User: A tyrosine lies on one of this target's strands, with leucine and valine side chains nearby and charged residues around them. The target is a DUF3846 domain-containing protein from Streptomyces, possibly just one domain of it.

Target sequence: MPKTTTTTESYALLLRTDGTFELLDWPNGTHVHLNTLYKAIGCQNVAAVDITDKLTMWLDDEGLYNGSVVNRPATLLYAAHQPPHQLYYGHAVITGGTDRHGNTLGLTRDQVLELVEHHLMTLDIPIPAQRTN

Starting design, a 94-residue minibinder: MSEELSDEEVAERIVRQFLKGLGMSEEEIEELVEEEKDPRKRIIRLLEYALERYGGRMSSRERLALEILANGLKRGRAVFESFIRSLREALRRR

Here is the predicted structure of the unmutated complex.
């Protein structure tokens, strides 16, 4: 019988406004995920934006009011999944969805690889202009 | 008028320091890359060797980050700035 590892590797992805990124630990079952968000984003209050049922984006709740820069990678990521309707500001942390107990899940390895691939493919692409028919 | 190191040269120096921290010797490093003149390819060889031989001394996050960087370098330059910044910040935290 092959050895089965039940350790769930769990990550978050920081997308900075300058187009750089950083992989973060997001340990499942911890009570202190807010400190990870506060440190990574550089804020004291965060807002959650559901991108899909499996992807959540976290940003400074007051980013629009405190002079933060538009986050083009986060804005483009949202636009890849939902009709775009606003710009997002400041550094953004991407996590997984919510489990049945209300905990925010981390990203799996495969989710990280997909997000980074999308990010790298979009780094030099301007935000597309809306077309009118 | 002076030229600063290229991004690739800075990245290679940082990678070498990280690998020495894992226990790779200078001699081991030089043997891997002595015949490769392209610093990008040298970095890829170093990262792939470290993942194979020193992966047990890394966290899962570190292994995944190095895999992402190696694959990104094979495709082009877009990953270098994220890589350099992440390594510099990791070194500062120590």
């Amino acid at each position: 019988m092959p050895k089965t590892t039940t350790t769930t590797e769990s990550y978050a992805l920081l997308l900075r406004t300058d187009g750089t990124f950083e992989l973060l630990d997001w340990p499942n079952g911890t009570h202190v995920h807010l400190n990870t968000l506060y440190k990574a984003i550089g804020c004291q209050n965060v807002a959650a934006v559901d991108i899909t049922d499996k992807l959540t984006m976290w940003l400074d709740d007051e980013g629009l009011y405190n002079g933060s820069v538009v986050n083009r990678p986060a804005t483009l990521l949202y636009a890849a999944h939902q009709p775009p309707h606003q710009l997002y500001y400041g550094h953004a942390v991407i996590t997984g969805g919510t489990d049945r107990h209300g905990n925010t899940l981390g990203l799996t390895r495969d989710q990280v690889l997909e997000l980074v691939e999308h990010h790298l493919m979009t780094l030099d692409i301007p935000i597309p202009a809306q077309r009118t028919n | 008028m002076s030229e600063e190191l290229s991004d690739e040269e800075v990245a290679e120096r940082i990678v070498r320091q990280f690998l020495k921290g894992l226990g790779m010797s200078e001699e081991e490093i030089e043997e891997l890359v002595e015949e490769e003149k392209d610093p990008r390819k040298r970095i890829i060889r170093l990262l792939e060797y470290a993942l194979e031989r020193y992966g047990g001394r890394m966290s899962s996050r570190e292994r995944l980050a190095l895999e992402i960087l190696a694959n990104g370098l094979k495709r082009g330059r877009a990953v270098f700035e994220s890589f350099i910044r992440s390594l510099r910040e990791a070194l500062r935290r120590r």

How does the binder meet that tyrosine?

Expert: It is the target's Y11, and R61 and L64 of binder helix 4 rest against it. That helix also reaches the target helix bearing R109, V112, L113 and V116, while binder helix 5 lies along the strand at T20 and F21. Every structure and outcome here is computed by structure prediction, with no binding measurements behind it. Each round is compared with the incumbent, the best design so far.

User: The first mutation is E67D. Binder E67 forms a salt bridge with target R109. What does a shorter acid do?

Expert: It is predicted to be deleterious. The binder no longer has a reliable placement. Aspartate keeps the charge but is a methylene shorter, so it may not reach R109 as well.

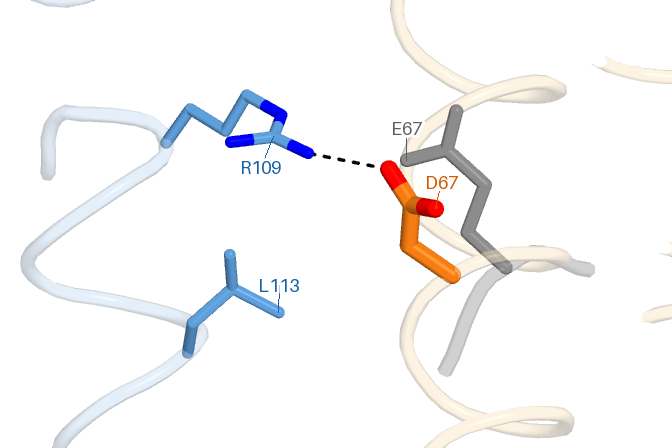
E67D beside target R109 and L113, with the old side chain gray, the new one orange and target residues blue. In every panel, a dashed line is a polar contact in that particular model; a bond that most other predictions lack is treated as absent in the text.

User: What about A78G? The binder's A78 sits in a loop and just grazes target L123.

Expert: The calculation disfavors it, and the docking becomes uncertain. So faint a contact hardly explains that; glycine may make the loop too flexible.

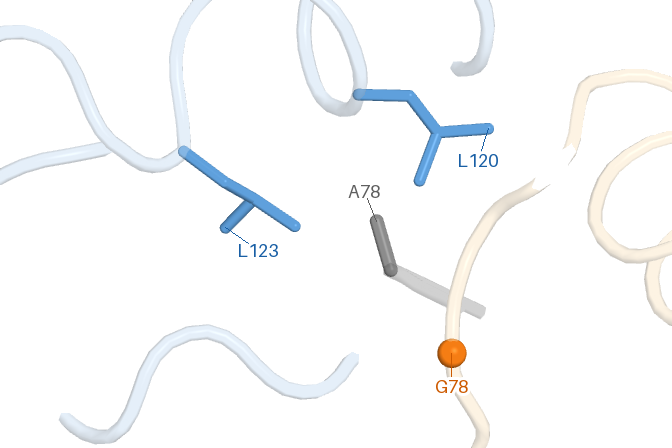
A78G laid onto the earlier design's pose, near target L120 and L123.

User: Next come E67A and R93F. The old residues form salt bridges with target R109 and E22, respectively.

Expert: The pair is predicted to be deleterious, with no dependable binding mode. Neither replacement can form a salt bridge. Their effects cannot be separated, though the result fits a need for glutamate at 67.

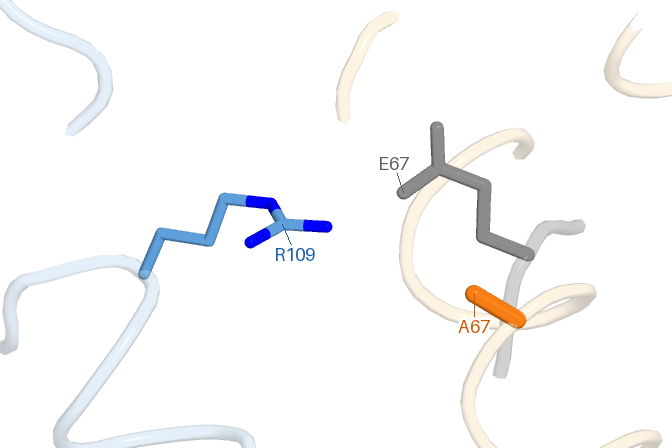
E67A with target R109.

User: Binder S60, on helix 4, touches target E9 and hydrogen bonds to it. How does S60W fare?

Expert: It is strongly disfavored by the calculation, which finds no convincing pose. The large indole ring probably cannot fit where serine sits.

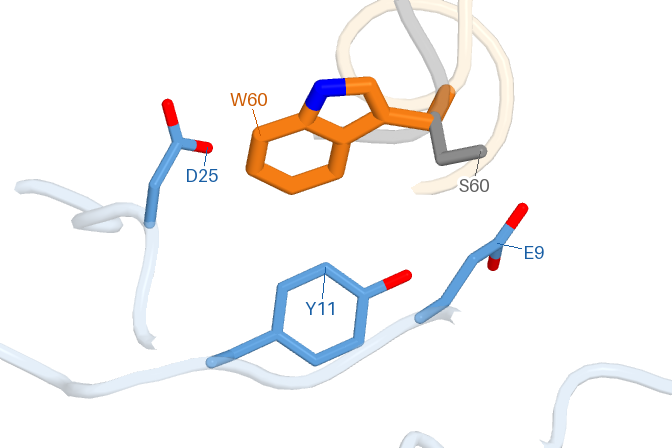
S60W among target E9, Y11 and D25.

User: Now R61H with E89R. Binder R61 lies against target Y11, L23, L24 and D25, making a salt bridge with D25. Binder E89 is near the like charge of target E22.

Expert: Together they are predicted to be deleterious, and the binder's position is unresolved. Any relief of repulsion at E22 seems insufficient, but neither mutation can be blamed individually.

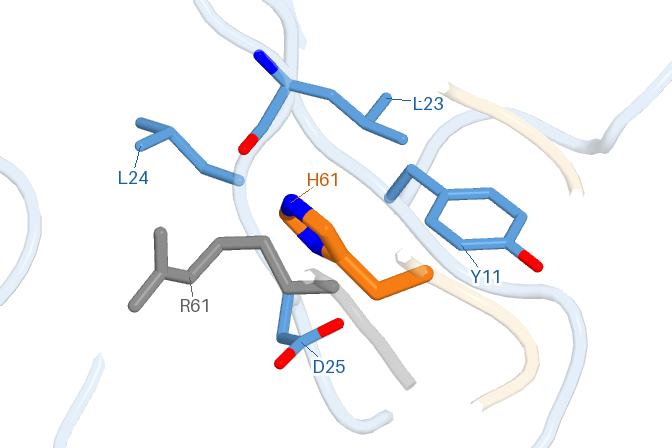
R61H with target Y11, L23, L24 and D25.

User: And R61A alone, replacing that same arginine and its bridge to D25?

Expert: This is predicted to be highly beneficial, and it becomes the incumbent. A61 still touches Y11, L23, L24 and D25, and its backbone now hydrogen bonds to D25, as does binder S59. A small side chain likely lets the start of helix 4 nestle against the strand, which seems worth more than the salt bridge.

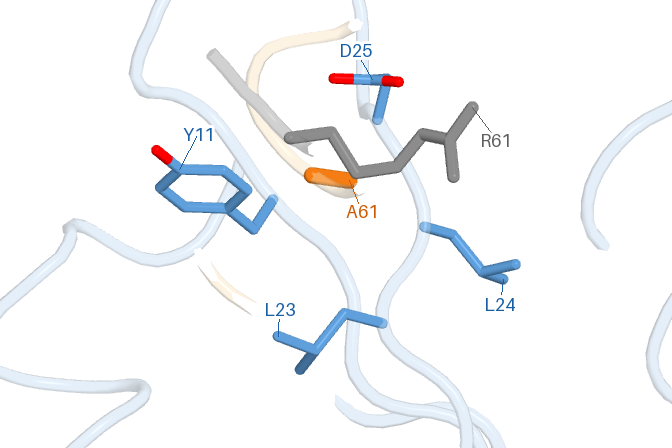
R61A with target Y11, L23, L24 and D25.

User: Binder L69, also on helix 4, has no consistent contact with the target. What happens with L69H?

Expert: The calculation favors it, so H69 is carried forward. The histidine rests against target F21, plausibly adding a ring-to-ring contact that leucine cannot offer.

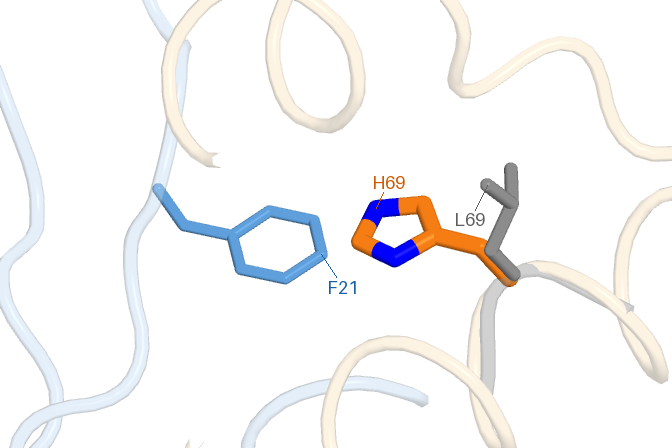
L69H next to target F21.

User: In this incumbent, S60 leans on target Y11 and hydrogen bonds to both Y11 and E9. What about S60G?

Expert: It is predicted to be neutral, and serine stays. G60 makes a backbone hydrogen bond to D25, while binder A61 loses touch with Y11. Given the tryptophan result, small size may matter more here than the hydroxyl.

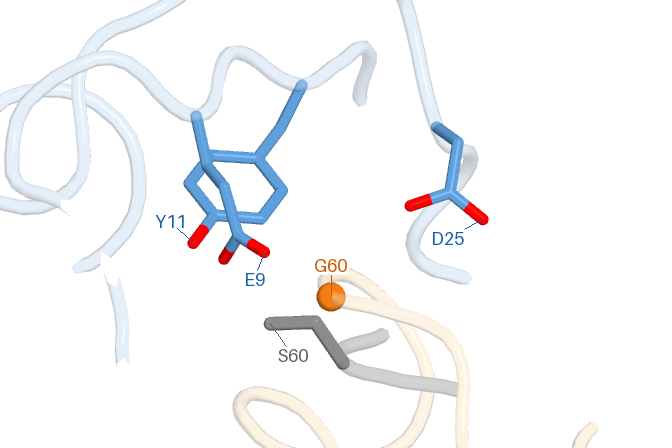
S60G with target E9, Y11 and D25.

User: The next round combines S59T and A65R. Binder S59, in the loop before helix 4, hydrogen bonds to target D25, and A65 sits against target L23.

Expert: The combination is disfavored by the calculation. R65 still touches L23, but the binder shifts and T59 lets go of D25. Binder L64, R77 and V79 gain contacts with target L113, L120 and F21, respectively, while S60 loses its bond to Y11 and A61 leaves L23 and L24. The long arginine may pry the helix off the strand, though it is not tested alone.

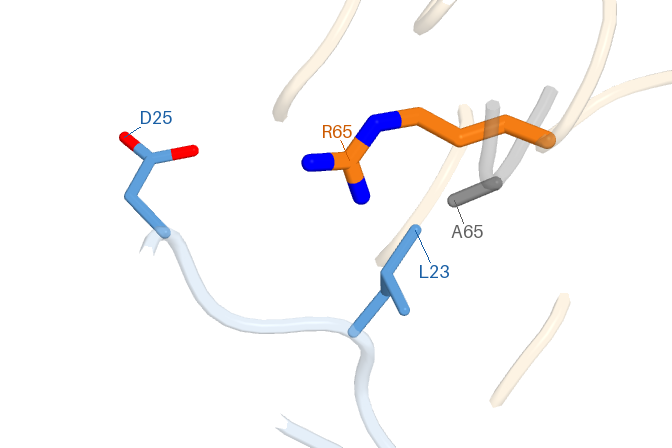
A65R near target L23 and D25.

User: Binder E89, on helix 5, now only brushes target R16 and E22. What does E89K do?

Expert: The charge reversal is predicted to be neutral and is not kept. K89 forms a salt bridge with E22, but it lies near the positive R16, and binder R93 loses its own bridge to E22. Gain and loss probably cancel.

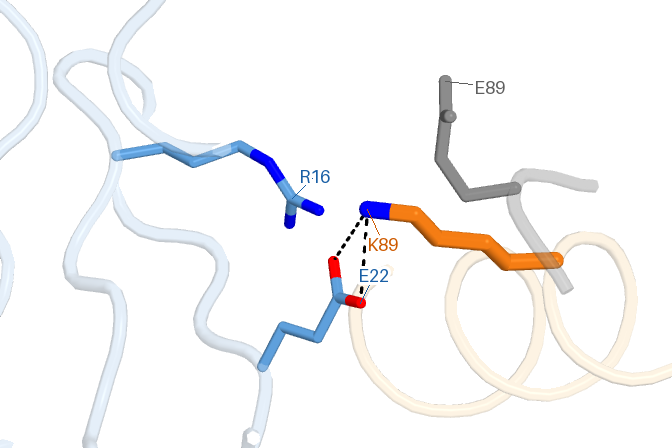
E89K with target R16 and E22.

User: Back at A65, which rests on target L23, how about A65N?

Expert: The calculation neither favors nor disfavors it, so alanine remains. N65 makes only glancing contact with L23, and binder S60 loses its hydrogen bond to Y11. A modest polar side chain seems tolerable but offers a leucine little.

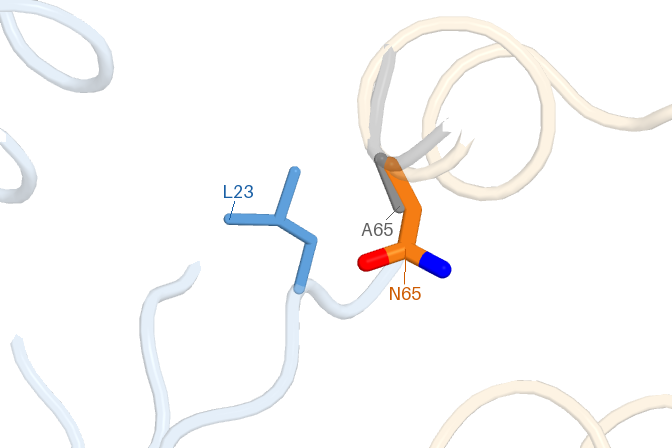
A65N beside target L23.

User: Now L19V, D38S and S59T together. Binder L19, in helix 1, and D38, in a loop, make no lasting target contact; S59 hydrogen bonds to D25.

Expert: The set is predicted to be beneficial, and all three enter the incumbent. V19 and S38 stay off the interface, T59 keeps the bond to D25, and binder V79 gains contact with target F21. No single mutation can take the credit. Threonine can evidently serve at 59, which adds to the suspicion about A65R.

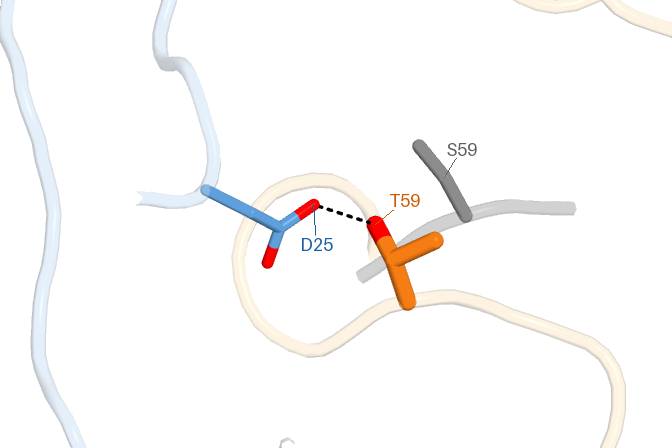
S59T with target D25.

User: Binder L66 is on helix 4 but has no regular contact with the target. What is the effect of L66S?

Expert: It is predicted to be severely deleterious, leaving no trustworthy pose. Interface contacts do not account for this. The leucine may belong to the binder's core, where a small polar serine would weaken the support for helix 4.

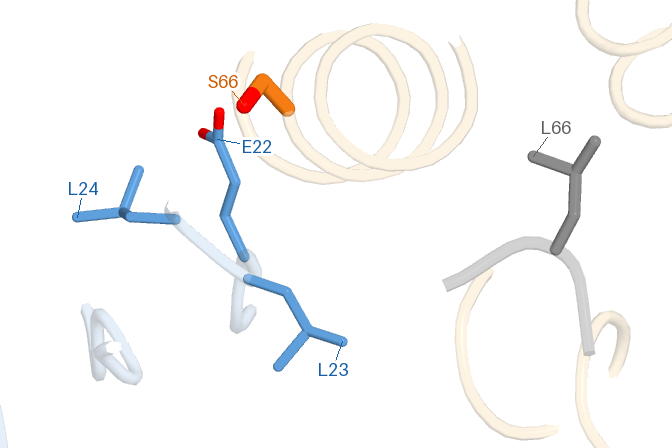
L66S laid onto the earlier design's pose, with target E22, L23 and L24.

User: Then I14L with V79D. Binder I14, in helix 1, is off the interface, and the loop residue V79 touches target F21 and L120.

Expert: The calculation favors the pair, and both are adopted. L14 makes no steady target contact, while D79 keeps L120 and gives up F21. The contacts do not explain the gain, since an acid is no natural partner for leucine. Either mutation might act through the binder's own structure.

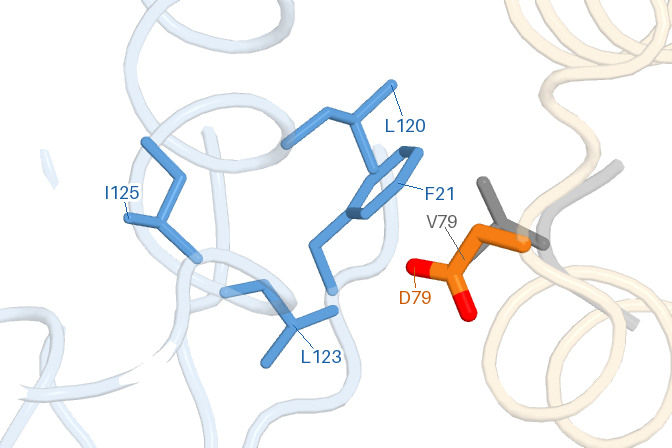
V79D with target F21, L120, L123 and I125.

User: What of L64F and R75T? Binder L64 nests among target Y11, L23, R109 and V112, while R75 by now has no persistent partner on the target.

Expert: They are predicted to be neutral, so the incumbent stands. F64 keeps those contacts and adds L113, but binder I68 loses L113, and T75 stays clear of the target. The ring appears to fit, merely taking over its neighbor's contact.

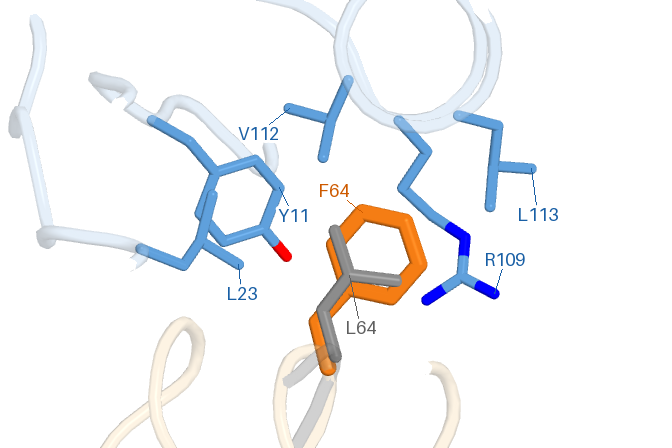
L64F among target Y11, L23, R109, V112 and L113.

User: Next are G21S, R75K and A78P, in the binder's helix 1, helix 4 and a loop. None of the old residues reliably touches the target.

Expert: The predicted effect is neutral, and none is retained. The new residues also stay off the target, which may be why little changes, although binder R93 loses its bridge to E22.

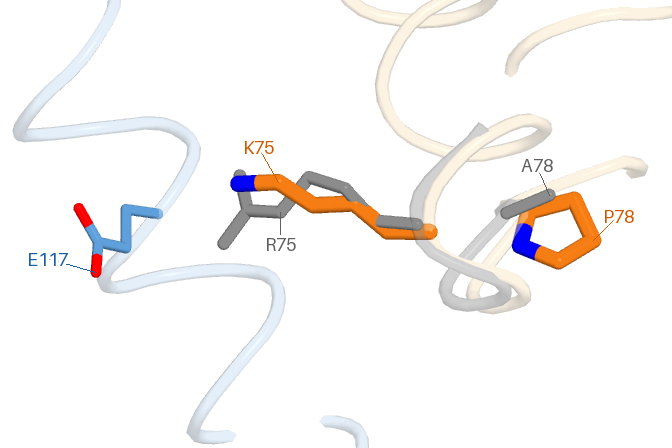
R75K and A78P, with target E117.

User: On helix 5, what about R85K and R93H? Binder R85 bridges to target D18 and lies against the like-charged R16; R93 bridges to target E22.

Expert: This pair is also predicted to be neutral and is set aside. K85 keeps the D18 bridge, remains near R16 and touches T20, while binder S60 gains contact with Y11. H93 does not engage the target. Lysine seems an adequate substitute, and the E22 bridge looks dispensable.

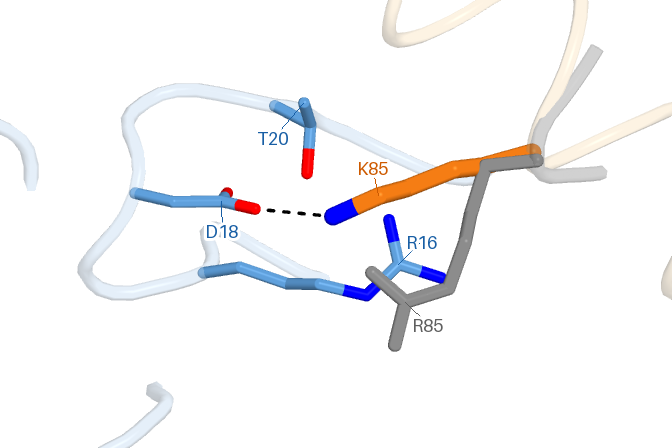
R85K with target R16, D18 and T20.

User: Now A61H with R93Q. Binder A61 contacts target Y11, L23, L24 and D25, with a backbone hydrogen bond to D25, and R93 pairs with E22.

Expert: The calculation strongly disfavors them. H61 hydrogen bonds to D25 and the L23 backbone but leaves Y11, and Q93 has no stable contact. Binder L64 gains L113 and R75 bridges to target E117, yet T59 loses D25, A65 loses L23 and I68 loses L113. Since losing the E22 bridge is tolerated in other rounds, the histidine's bulk is the likelier cause.

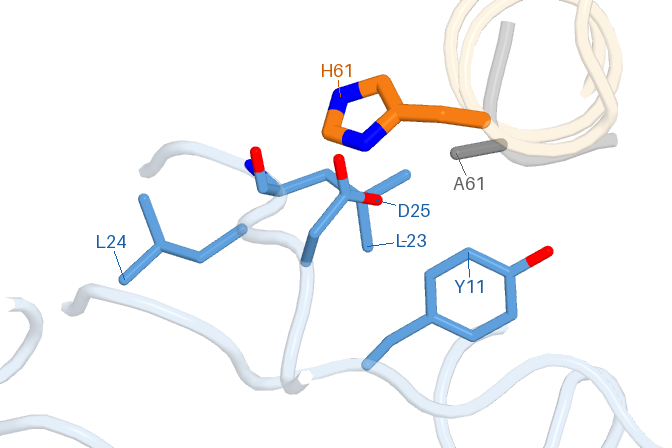
A61H with target Y11, L23, L24 and D25, the old binder laid onto the new pose.

User: And A61R alone, in place of that alanine and its backbone bond to D25?

Expert: It is predicted to be markedly deleterious. R61 touches Y11 and L23 and restores the salt bridge to D25, and the L64 and R75 gains recur. However, the backbone bond disappears, T59 loses D25, S60 loses its bond to Y11 and A65 leaves L23. Again, a large residue at 61 seems to hold the helix away from the strand.

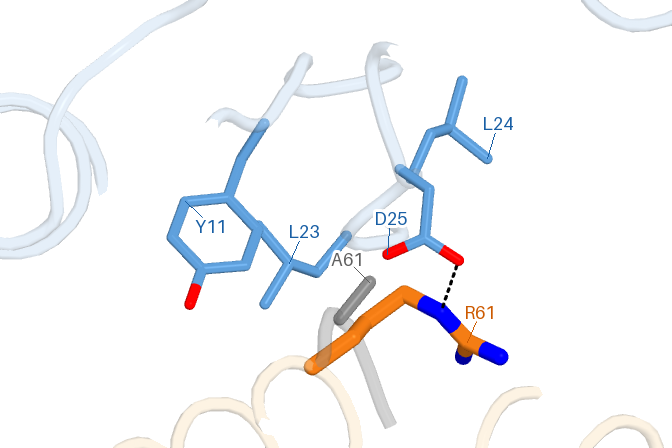
A61R with target Y11, L23, L24 and D25.

User: Which design comes out best overall?

Expert: The one carrying I14L, L19V, D38S, S59T, R61A, L69H and V79D. The calculation strongly favors it over the start and models its interface with confidence.

Final sequence: MSEELSDEEVAERLVRQFVKGLGMSEEEIEELVEEEKSPRKRIIRLLEYALERYGGRMTSAERLALEIHANGLKRGRADFESFIRSLREALRRR

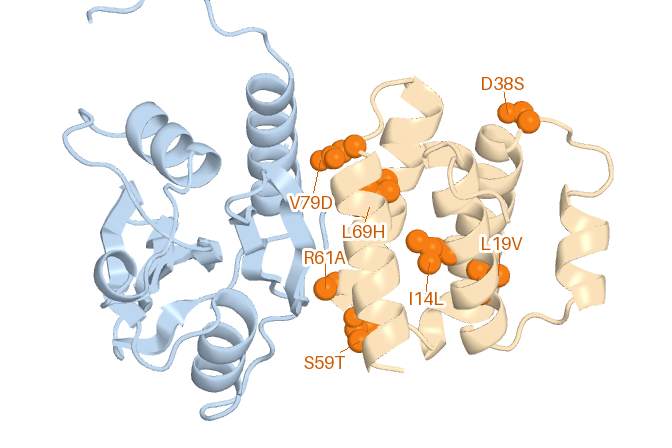
The final complex, with the target pale blue, the binder pale orange and side chains that differ from the start as orange spheres.

User: So what does this target want from a binder?

Expert: The predictions favor a helix seated closely against target Y11 and L23 through D25. That calls for alanine at binder position 61, a small residue at 60, and serine or threonine at 59 to hydrogen bond with D25. Position 64 suits leucine or phenylalanine among Y11, L23 and V112, with A65 on L23 and I68 on L113 and V116. Glutamate at 67 reaches R109, and histidine at 69 meets F21.

On helix 5, S82 hydrogen bonds to the F21 backbone, though it is never varied, and either arginine or lysine at 85 pairs with D18. Salt bridges to E22 appear optional.

The predictions argue against bulk at 60 and 61, and probably arginine at 65. They also disfavor shortening E67, placing glycine at 78, and replacing L66 with serine, even though that leucine makes no steady contact with the target.